Student: Which surface of the bacterial ribonuclease VapC does this nanobody cover?

The target is: MLFDTDVLIWVLRGSRQAAAAIDAAPARFVSIVNYMELIQGARDRKELAGIKKFLSGYFDTLPLTENTGHRAAIYIEEYGISSGMRLADALIAATAVEHCIPVCTGNVKHYKIVKELEIVQFKKTGKG

The starting binder is: DVQLQESGGGLVQAGGSLRLSCAASGSIASMLVVGWWRQAPGKEREFVARILYGDSPLLADSVKGRFTISIDSAENTLALQMNRLKPEDTAVYYCFAIDGGSYWGQGTQVTVSS

Computed backbone of the complex, before any changes:
């Protein structure tokens, strides 16, 4: 399971549903793009260190590859105008497709256009 | 398994202060996340504050500058100091922890009268 940035933020805010989604996954991945998005949001060096410890302790970080770059470029050519797919979404989707793993995300609309991508929708619902 | 128990809730007038405490069975300072959520009547739960790995506090914008979150490592407790309380702070406050699983306290009622 590749976990999108919004799910990671909800874990760091104590979401029961986000924690359960991570705990239920037998293999936990993030893209290097998710990694960069999360650490870019750090307000200071202490938060940066904590986020890095979280990501290294709970997940394997998947790198960008030549194939990931080419696939993401194709996604932007095919879907960028019609869907408003952002560069980060294309790279994350390409990474997940390359590894044949689903993406867990609350932001389903940007990924739905990618037919070969399996999406696990994360919904923050009531109490646990 | 982590057990959490809140204390320090009560009735206070607007502009007043309260200090919530959360006792834990495991080391709070080493947990991924420890913090506070609240739920007002008829509303969804709202994030209040957390500490990341015992070191990095984050507060919700609605409480920033009024609330402070801290860990007492000697007592192994998480504290929420709530100053300049408003009626909209009225809620049940829940202590939570994330560390290989999710753990929640029973909640403590905070009521702010105008």
């Amino acid at each position: 399971m590749l976990f999108d940035t919004d799910v990671l933020i909800w874990v760091l805010r104590g979401s029961r549903q986000a924690a359960a989604a991570i705990d239920a996954a037998p293999a936990r991945f993030v893209s290097i793009v998710n990694y960069m998005e999360l650490i870019q949001g750090a307000r200071d060096r202490k938060e940066l260190a904590g986020i890095k410890k979280f990501l290294s302790g709970y997940f394997d970080t998947l790198p960008l590859t030549e194939n990931t770059g080419h696939r993401a470029a194709i996604y932007i050519e095919e879907y960028g105008i019609s869907s408003g797919m952002r560069l980060a979404d294309a790279l994350i989707a390409a990474t997940a497709v390359e590894h044949c793993i689903p993406v867990c995300t609350g932001n389903v609309k940007h990924y739905k256009i990618v037919k070969e991508l399996e999406i696990v929708q994360f919904k923050k619902t009531g109490k646990g | 398994d982590v057990q959490l128990q809140e204390s320090g809730g009560g009735l206070v007038q607007a502009g007043g202060s309260l200090r919530l405490s959360c006792a834990a069975s495991g080391s709070i300072a080493s947990m991924l996340v420890v913090g506070w959520w609240r739920q007002a009547p008829g509303k969804e739960r709202e994030f209040v504050a957390r500490i990341l790995y015992g070191d990095s506090p984050l507060l919700a914008d609605s409480v920033k500058g009024r609330f402070t979150i801290s860990i007492d490592s000697a007592e192994n407790t998480l504290a929420l100091q709530m100053n300049r309380l408003k009626p909209e702070d009225t809620a049940v406050y829940y202590c939570f922890a994330i560390d290989g699983g999710s753990y929640w306290g029973q909640g403590t009622q905070v009521t702010v009268s105008s």

Tutor: A mostly helical face, where the target's nonpolar L12, I51, F54 and Y58 lie among charged residues such as R13, R16 and E47. All structures and binding outcomes here are computed, not measured.

Student: Binder L52 in CDR2 touches target G50 and I51, and S102 in CDR3 touches target R16. Is L52F+S102L a help, a hindrance or neither?

Tutor: A large predicted hindrance. No reliable pose emerges, so contacts cannot tell us which swap is responsible.

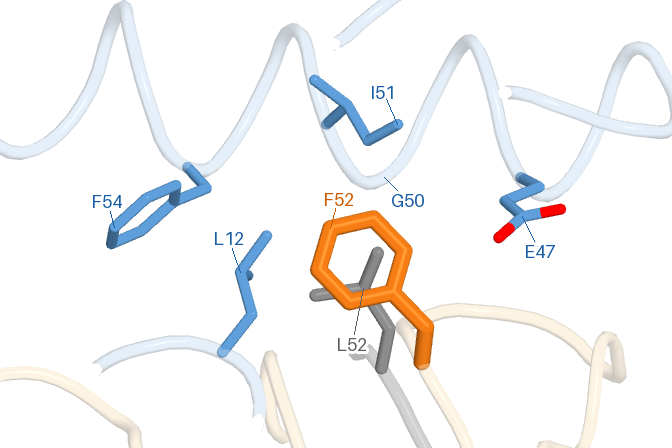
L52F beside target L12, E47, G50 and I51, with the old side chain gray, the new one orange and target residues blue. Dashes in these pictures mark polar contacts in a single prediction; the text follows the consensus of the predictions, so the two can differ.

Student: Binder R50 in CDR2 pairs with target E47 and hydrogen-bonds to the target's L12 backbone. In CDR3, G100's backbone bonds to target Y58. Is R50H+G100W predicted to bind better?

Tutor: No, far worse, with no dependable pose. Histidine may fall short of arginine's partners, or tryptophan may crowd the loop.

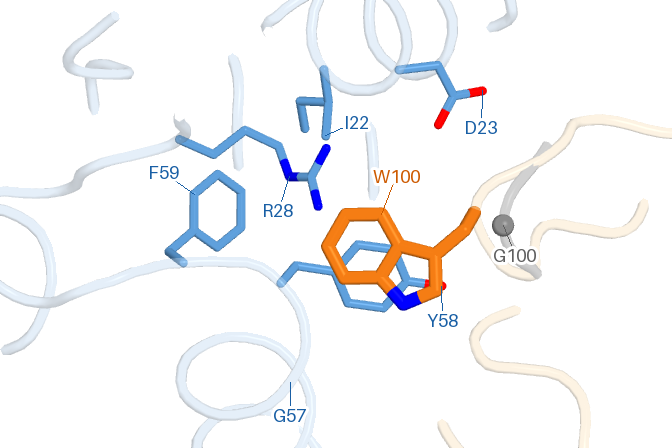
G100W laid onto the earlier pose, near target D23, R28 and Y58.

Student: Binder I98 in CDR3 touches target G14 and A19, while L52 meets target G50 and I51. Does L52F+I98W beat the starting design?

Tutor: Yes, it is predicted to bind better and becomes the best design so far. The pose shifts, and F52 adds target L12 and E47. W98 lies against target V11, A19, F54 and Y58 and hydrogen-bonds to D23. The larger rings plausibly fill the nonpolar surface better, though neither swap is isolated.

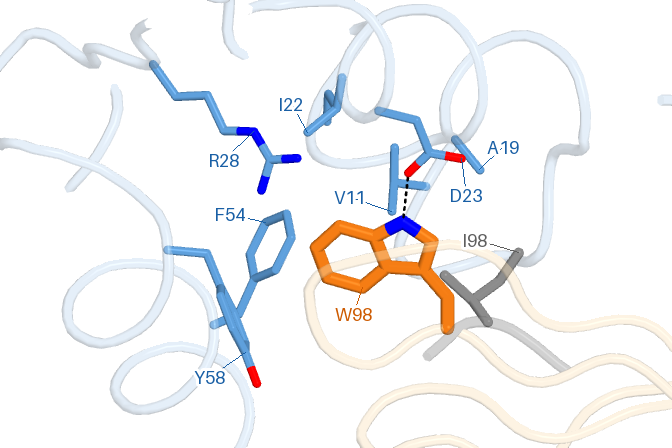
I98W among target V11, A19, D23, F54 and Y58.

Student: Binder F52 now covers target L12 and I51, and S102 hydrogen-bonds to target D23. Should I worry about F52R+S102N?

Tutor: Yes, predicted binding worsens sharply, and the placement is uncertain. A charge on that nonpolar patch may be costly, though asparagine could contribute.

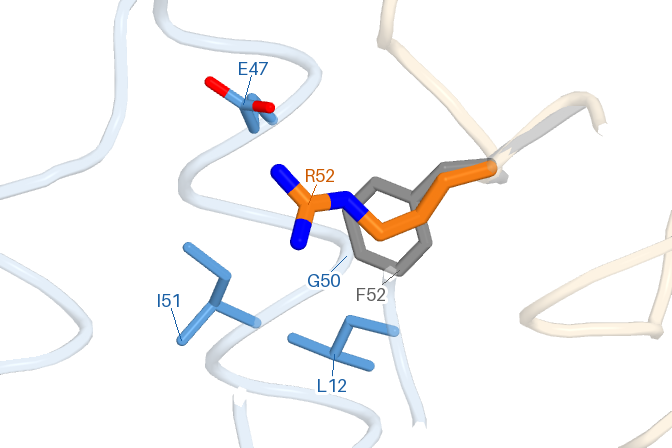
F52R laid onto the earlier pose, near target L12, E47, G50 and I51.

Student: Next to F52, binder Y53 rests on target K46, A49, G50 and K53. What is your verdict on F52K+Y53D?

Tutor: A major hindrance in the model, leaving no trustworthy pose. Opposite charges nearby probably cannot make up for losing both aromatic rings.

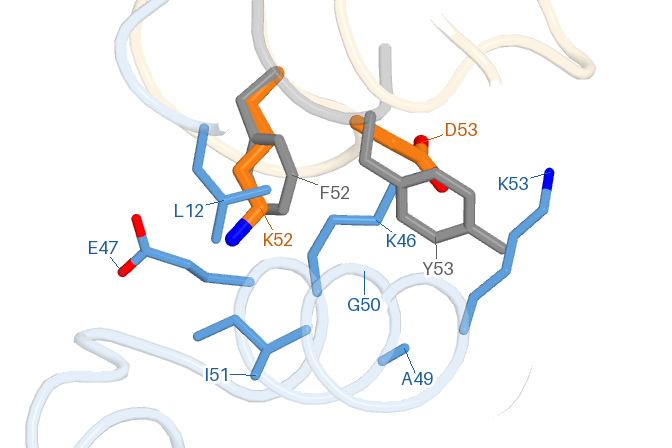
F52K+Y53D laid onto the earlier pose, near target K46, E47, I51 and K53.

Student: Binder L32 in CDR1 touches target G50 and K53, and shares target F54 and Y58 with binder W98. Is L32I+W98D predicted to be better?

Tutor: No, much worse, with no clear placement. I suspect aspartate, which removes the large ring and could repel target D23, but isoleucine may matter too.

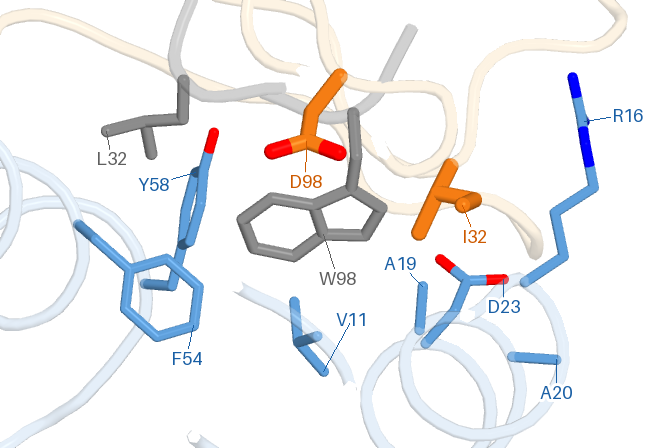
L32I+W98D with target V11, A19, D23, F54 and Y58.

Student: Binder L58 in CDR2 leans on target R13. Does L58E improve on the best design so far?

Tutor: No, it is a far poorer binder by prediction. A salt bridge seems chemically plausible, but without a credible pose the result goes unexplained.

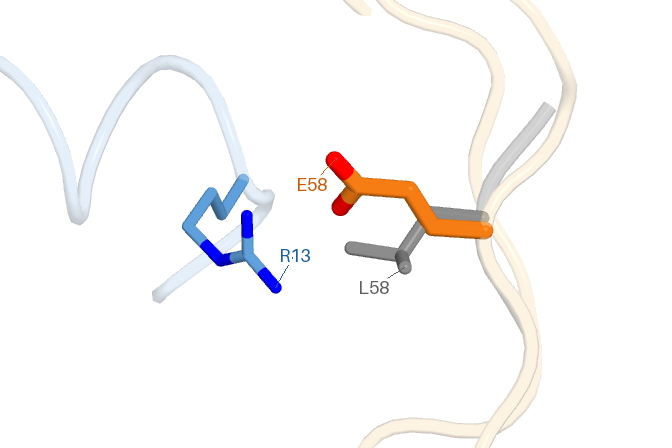
L58E laid onto the earlier pose, beside target R13.

Student: Binder F52 sits over target L12 and I51, and G100's backbone now bonds to target R28. Might F52Q+G100L damage binding?

Tutor: Yes, a steep drop is predicted, and the pose is unresolved. Glutamine may cover the patch poorly, or the loop may need glycine's flexibility.

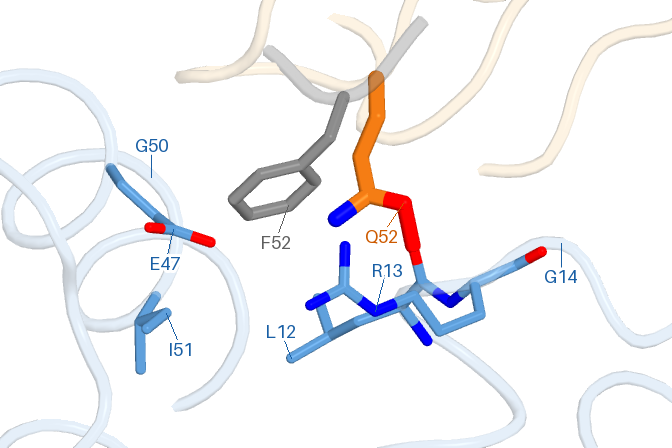
F52Q near target L12, E47, G50 and I51.

Student: Binder L32 meets target G50, K53, F54 and Y58, and L58 meets target R13. Does L32A+L58E help or hinder?

Tutor: It greatly hinders predicted binding, with no reliable pose. L58E does that alone, so alanine's effect is unknown.

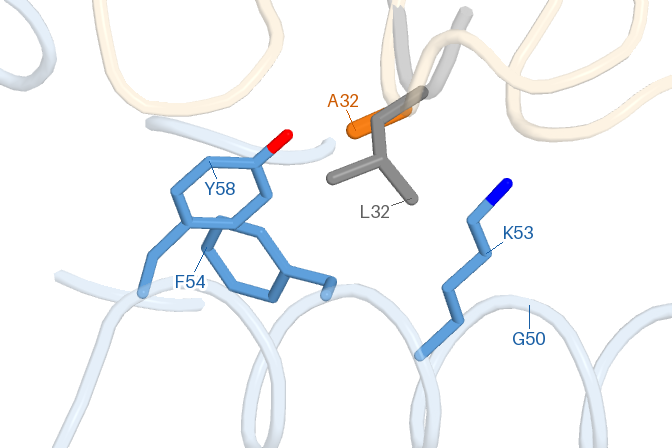
L32A near target G50, K53, F54 and Y58.

Student: Binder V33 in CDR1 touches target L12. Is V33M the better binder?

Tutor: No, it is predicted far worse and cannot be placed with confidence. Perhaps this spot has room only for a compact side chain.

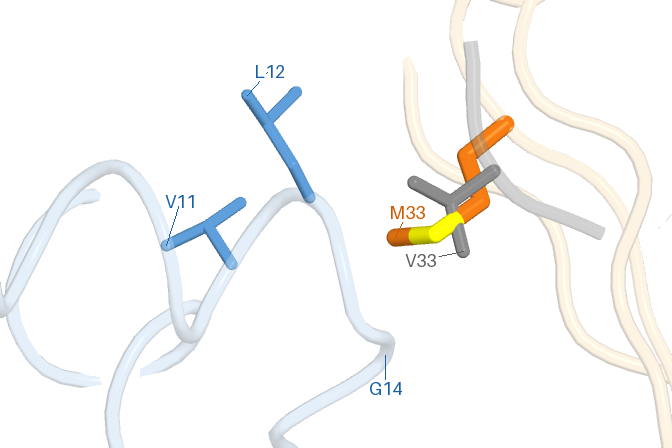
V33M near target V11, L12 and G14.

Student: Binder F52 contacts target L12, E47, G50 and I51. Does F52M outdo the best design so far?

Tutor: No, modelled binding is much poorer and the pose doubtful. Methionine is nonpolar too, so this lone swap suggests the ring's shape matters.

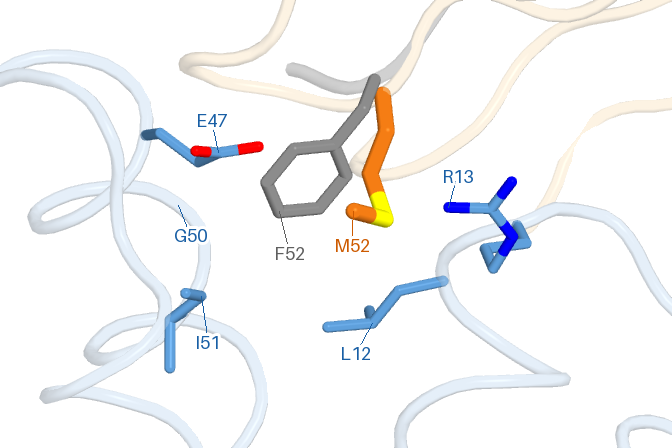
F52M laid onto the earlier pose, near target L12, E47, G50 and I51.

Student: Binder P57 in CDR2 has no consistent target contact at this stage. Is P57T cause for concern?

Tutor: No, it is expected to enhance binding and is carried forward. Threonine has no consistent partner either, so contacts don't explain the gain. Replacing proline might relax the backbone.

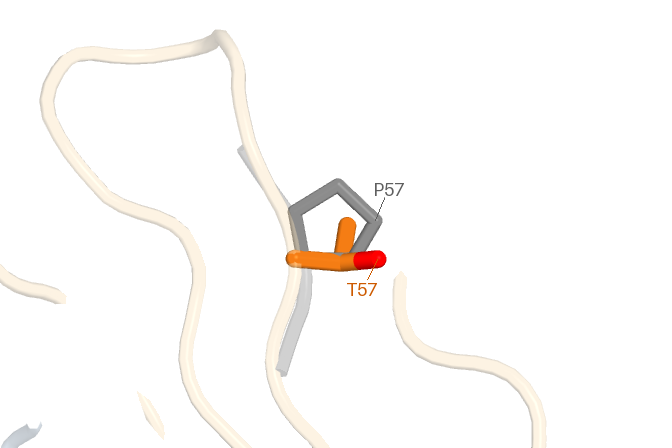
P57T, with no target residue close enough to be drawn.

Student: Binder L58 touches target R13, and S102 hydrogen-bonds to target D23. What is the verdict on L58E+S102L?

Tutor: A predicted help, and both swaps stay. The pose shifts, E58 forms a salt bridge with target R13, and L102 lies against target G14, R16 and A19. Binder framework W37 regains a hydrogen bond to R13's backbone, while CDR1 loses target G50 and K53. Both swaps appear in earlier, poorer designs, so their value probably depends on each other or on surrounding residues such as binder T57.

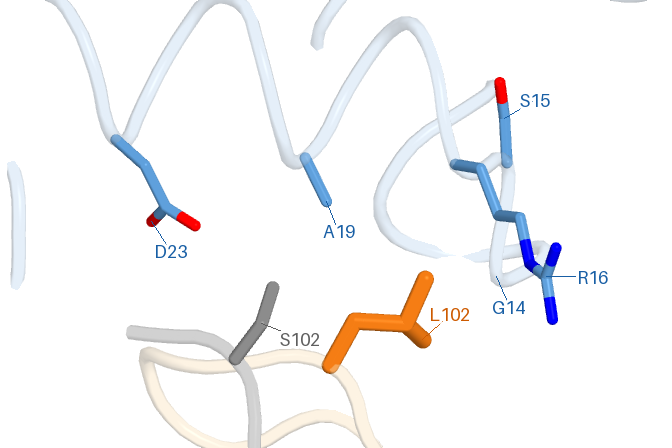
S102L near target G14, R16, A19 and D23.

Student: Binder F96 in CDR3 touches target R13 and G14, and L102 covers target G14, R16 and A19. Should F96Y+L102G worry me?

Tutor: Yes, computed binding falls a long way. Y96 keeps its contacts and adds a hydrogen bond to the target's L12 backbone, but G102 makes no lasting contact. Lost packing may outweigh the new bond.

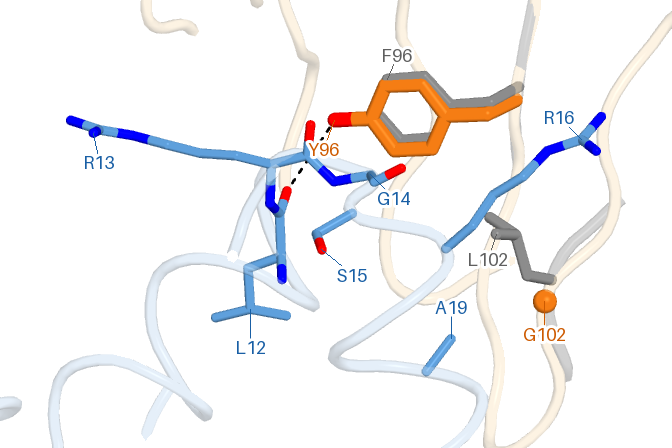
F96Y+L102G near target L12, R13, G14, R16 and A19.

Student: Binder L32 now rests on target F54, while R50 only grazes target L12 and R13. Is L32Y+R50Y a help, a hindrance or neither?

Tutor: A severe predicted hindrance, without a convincing pose. Either tyrosine might be too bulky for its site.

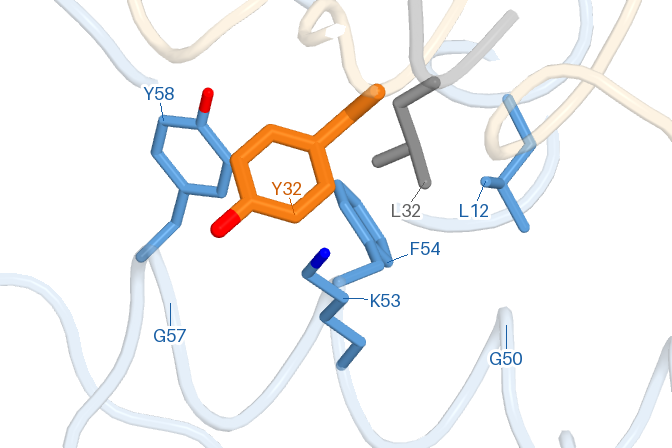
L32Y near target G50, K53, F54 and Y58.

Student: Binder T57's backbone now bonds to target R43, and L102 spans target G14, R16 and A19. Is T57E+L102V predicted to bind better?

Tutor: No, far worse. E57 keeps the backbone bond, but V102 reaches only target A19. Valine may be too short, though the added charge could also matter.

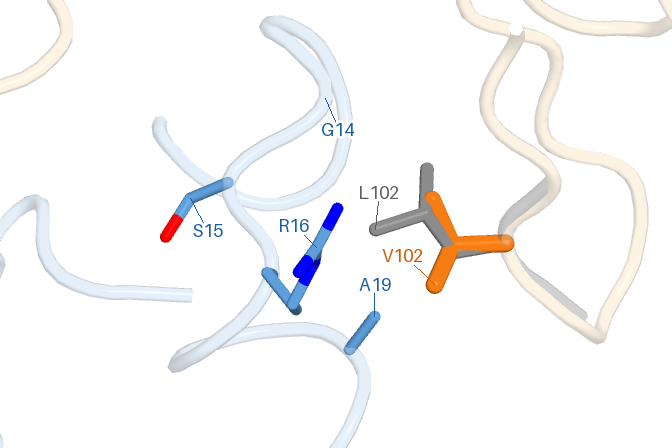
L102V near target G14, S15, R16 and A19.

Student: Given that same backbone bond from binder T57 to target R43, does T57Q beat the best design so far?

Tutor: No, they are predicted to be on par, so threonine stays. Q57 keeps the bond, presumably because it needs no particular side chain.

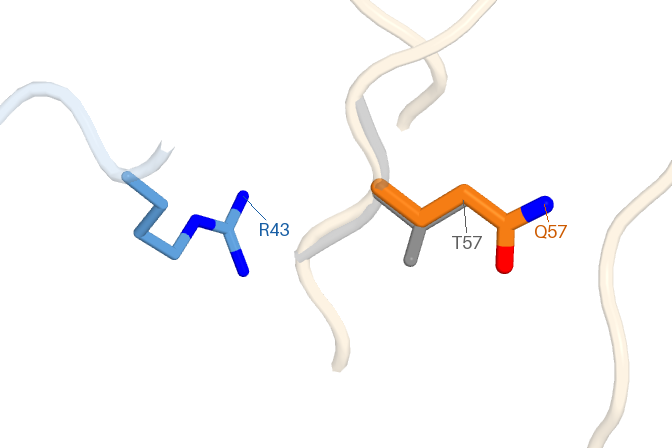
T57Q beside target R43.

Student: Which design is best overall?

Tutor: L52F+P57T+L58E+I98W+S102L, which has a confidently modelled interface and is predicted to bind far better than the start.

Its sequence is: DVQLQESGGGLVQAGGSLRLSCAASGSIASMLVVGWWRQAPGKEREFVARIFYGDSTELADSVKGRFTISIDSAENTLALQMNRLKPEDTAVYYCFAWDGGLYWGQGTQVTVSS

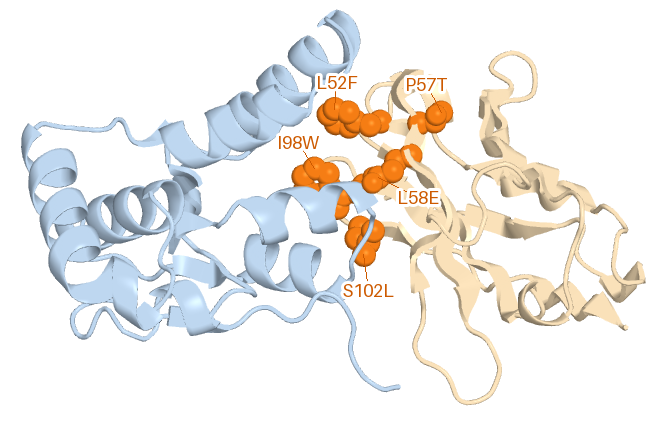
The final complex, with the target pale blue, the binder pale orange and side chains that differ from the start as orange spheres.

Student: So what does this target want from a binder?

Tutor: The predictions favor aromatic rings on its nonpolar patches: binder F52 on target L12 and I51, and binder W98 on target V11, F54 and Y58. They favor leucine's reach at binder 102 together with E58 facing target R13, in a design carrying threonine or glutamine at binder 57.

They disfavor replacing the binder's F52 ring, lengthening V33 to methionine, or adding E58 without its accompanying swaps. On the weaker evidence of paired swaps, they also argue against shortening binder L102, putting aspartate at 53 or 98, and placing rings at 32, 50 or 100.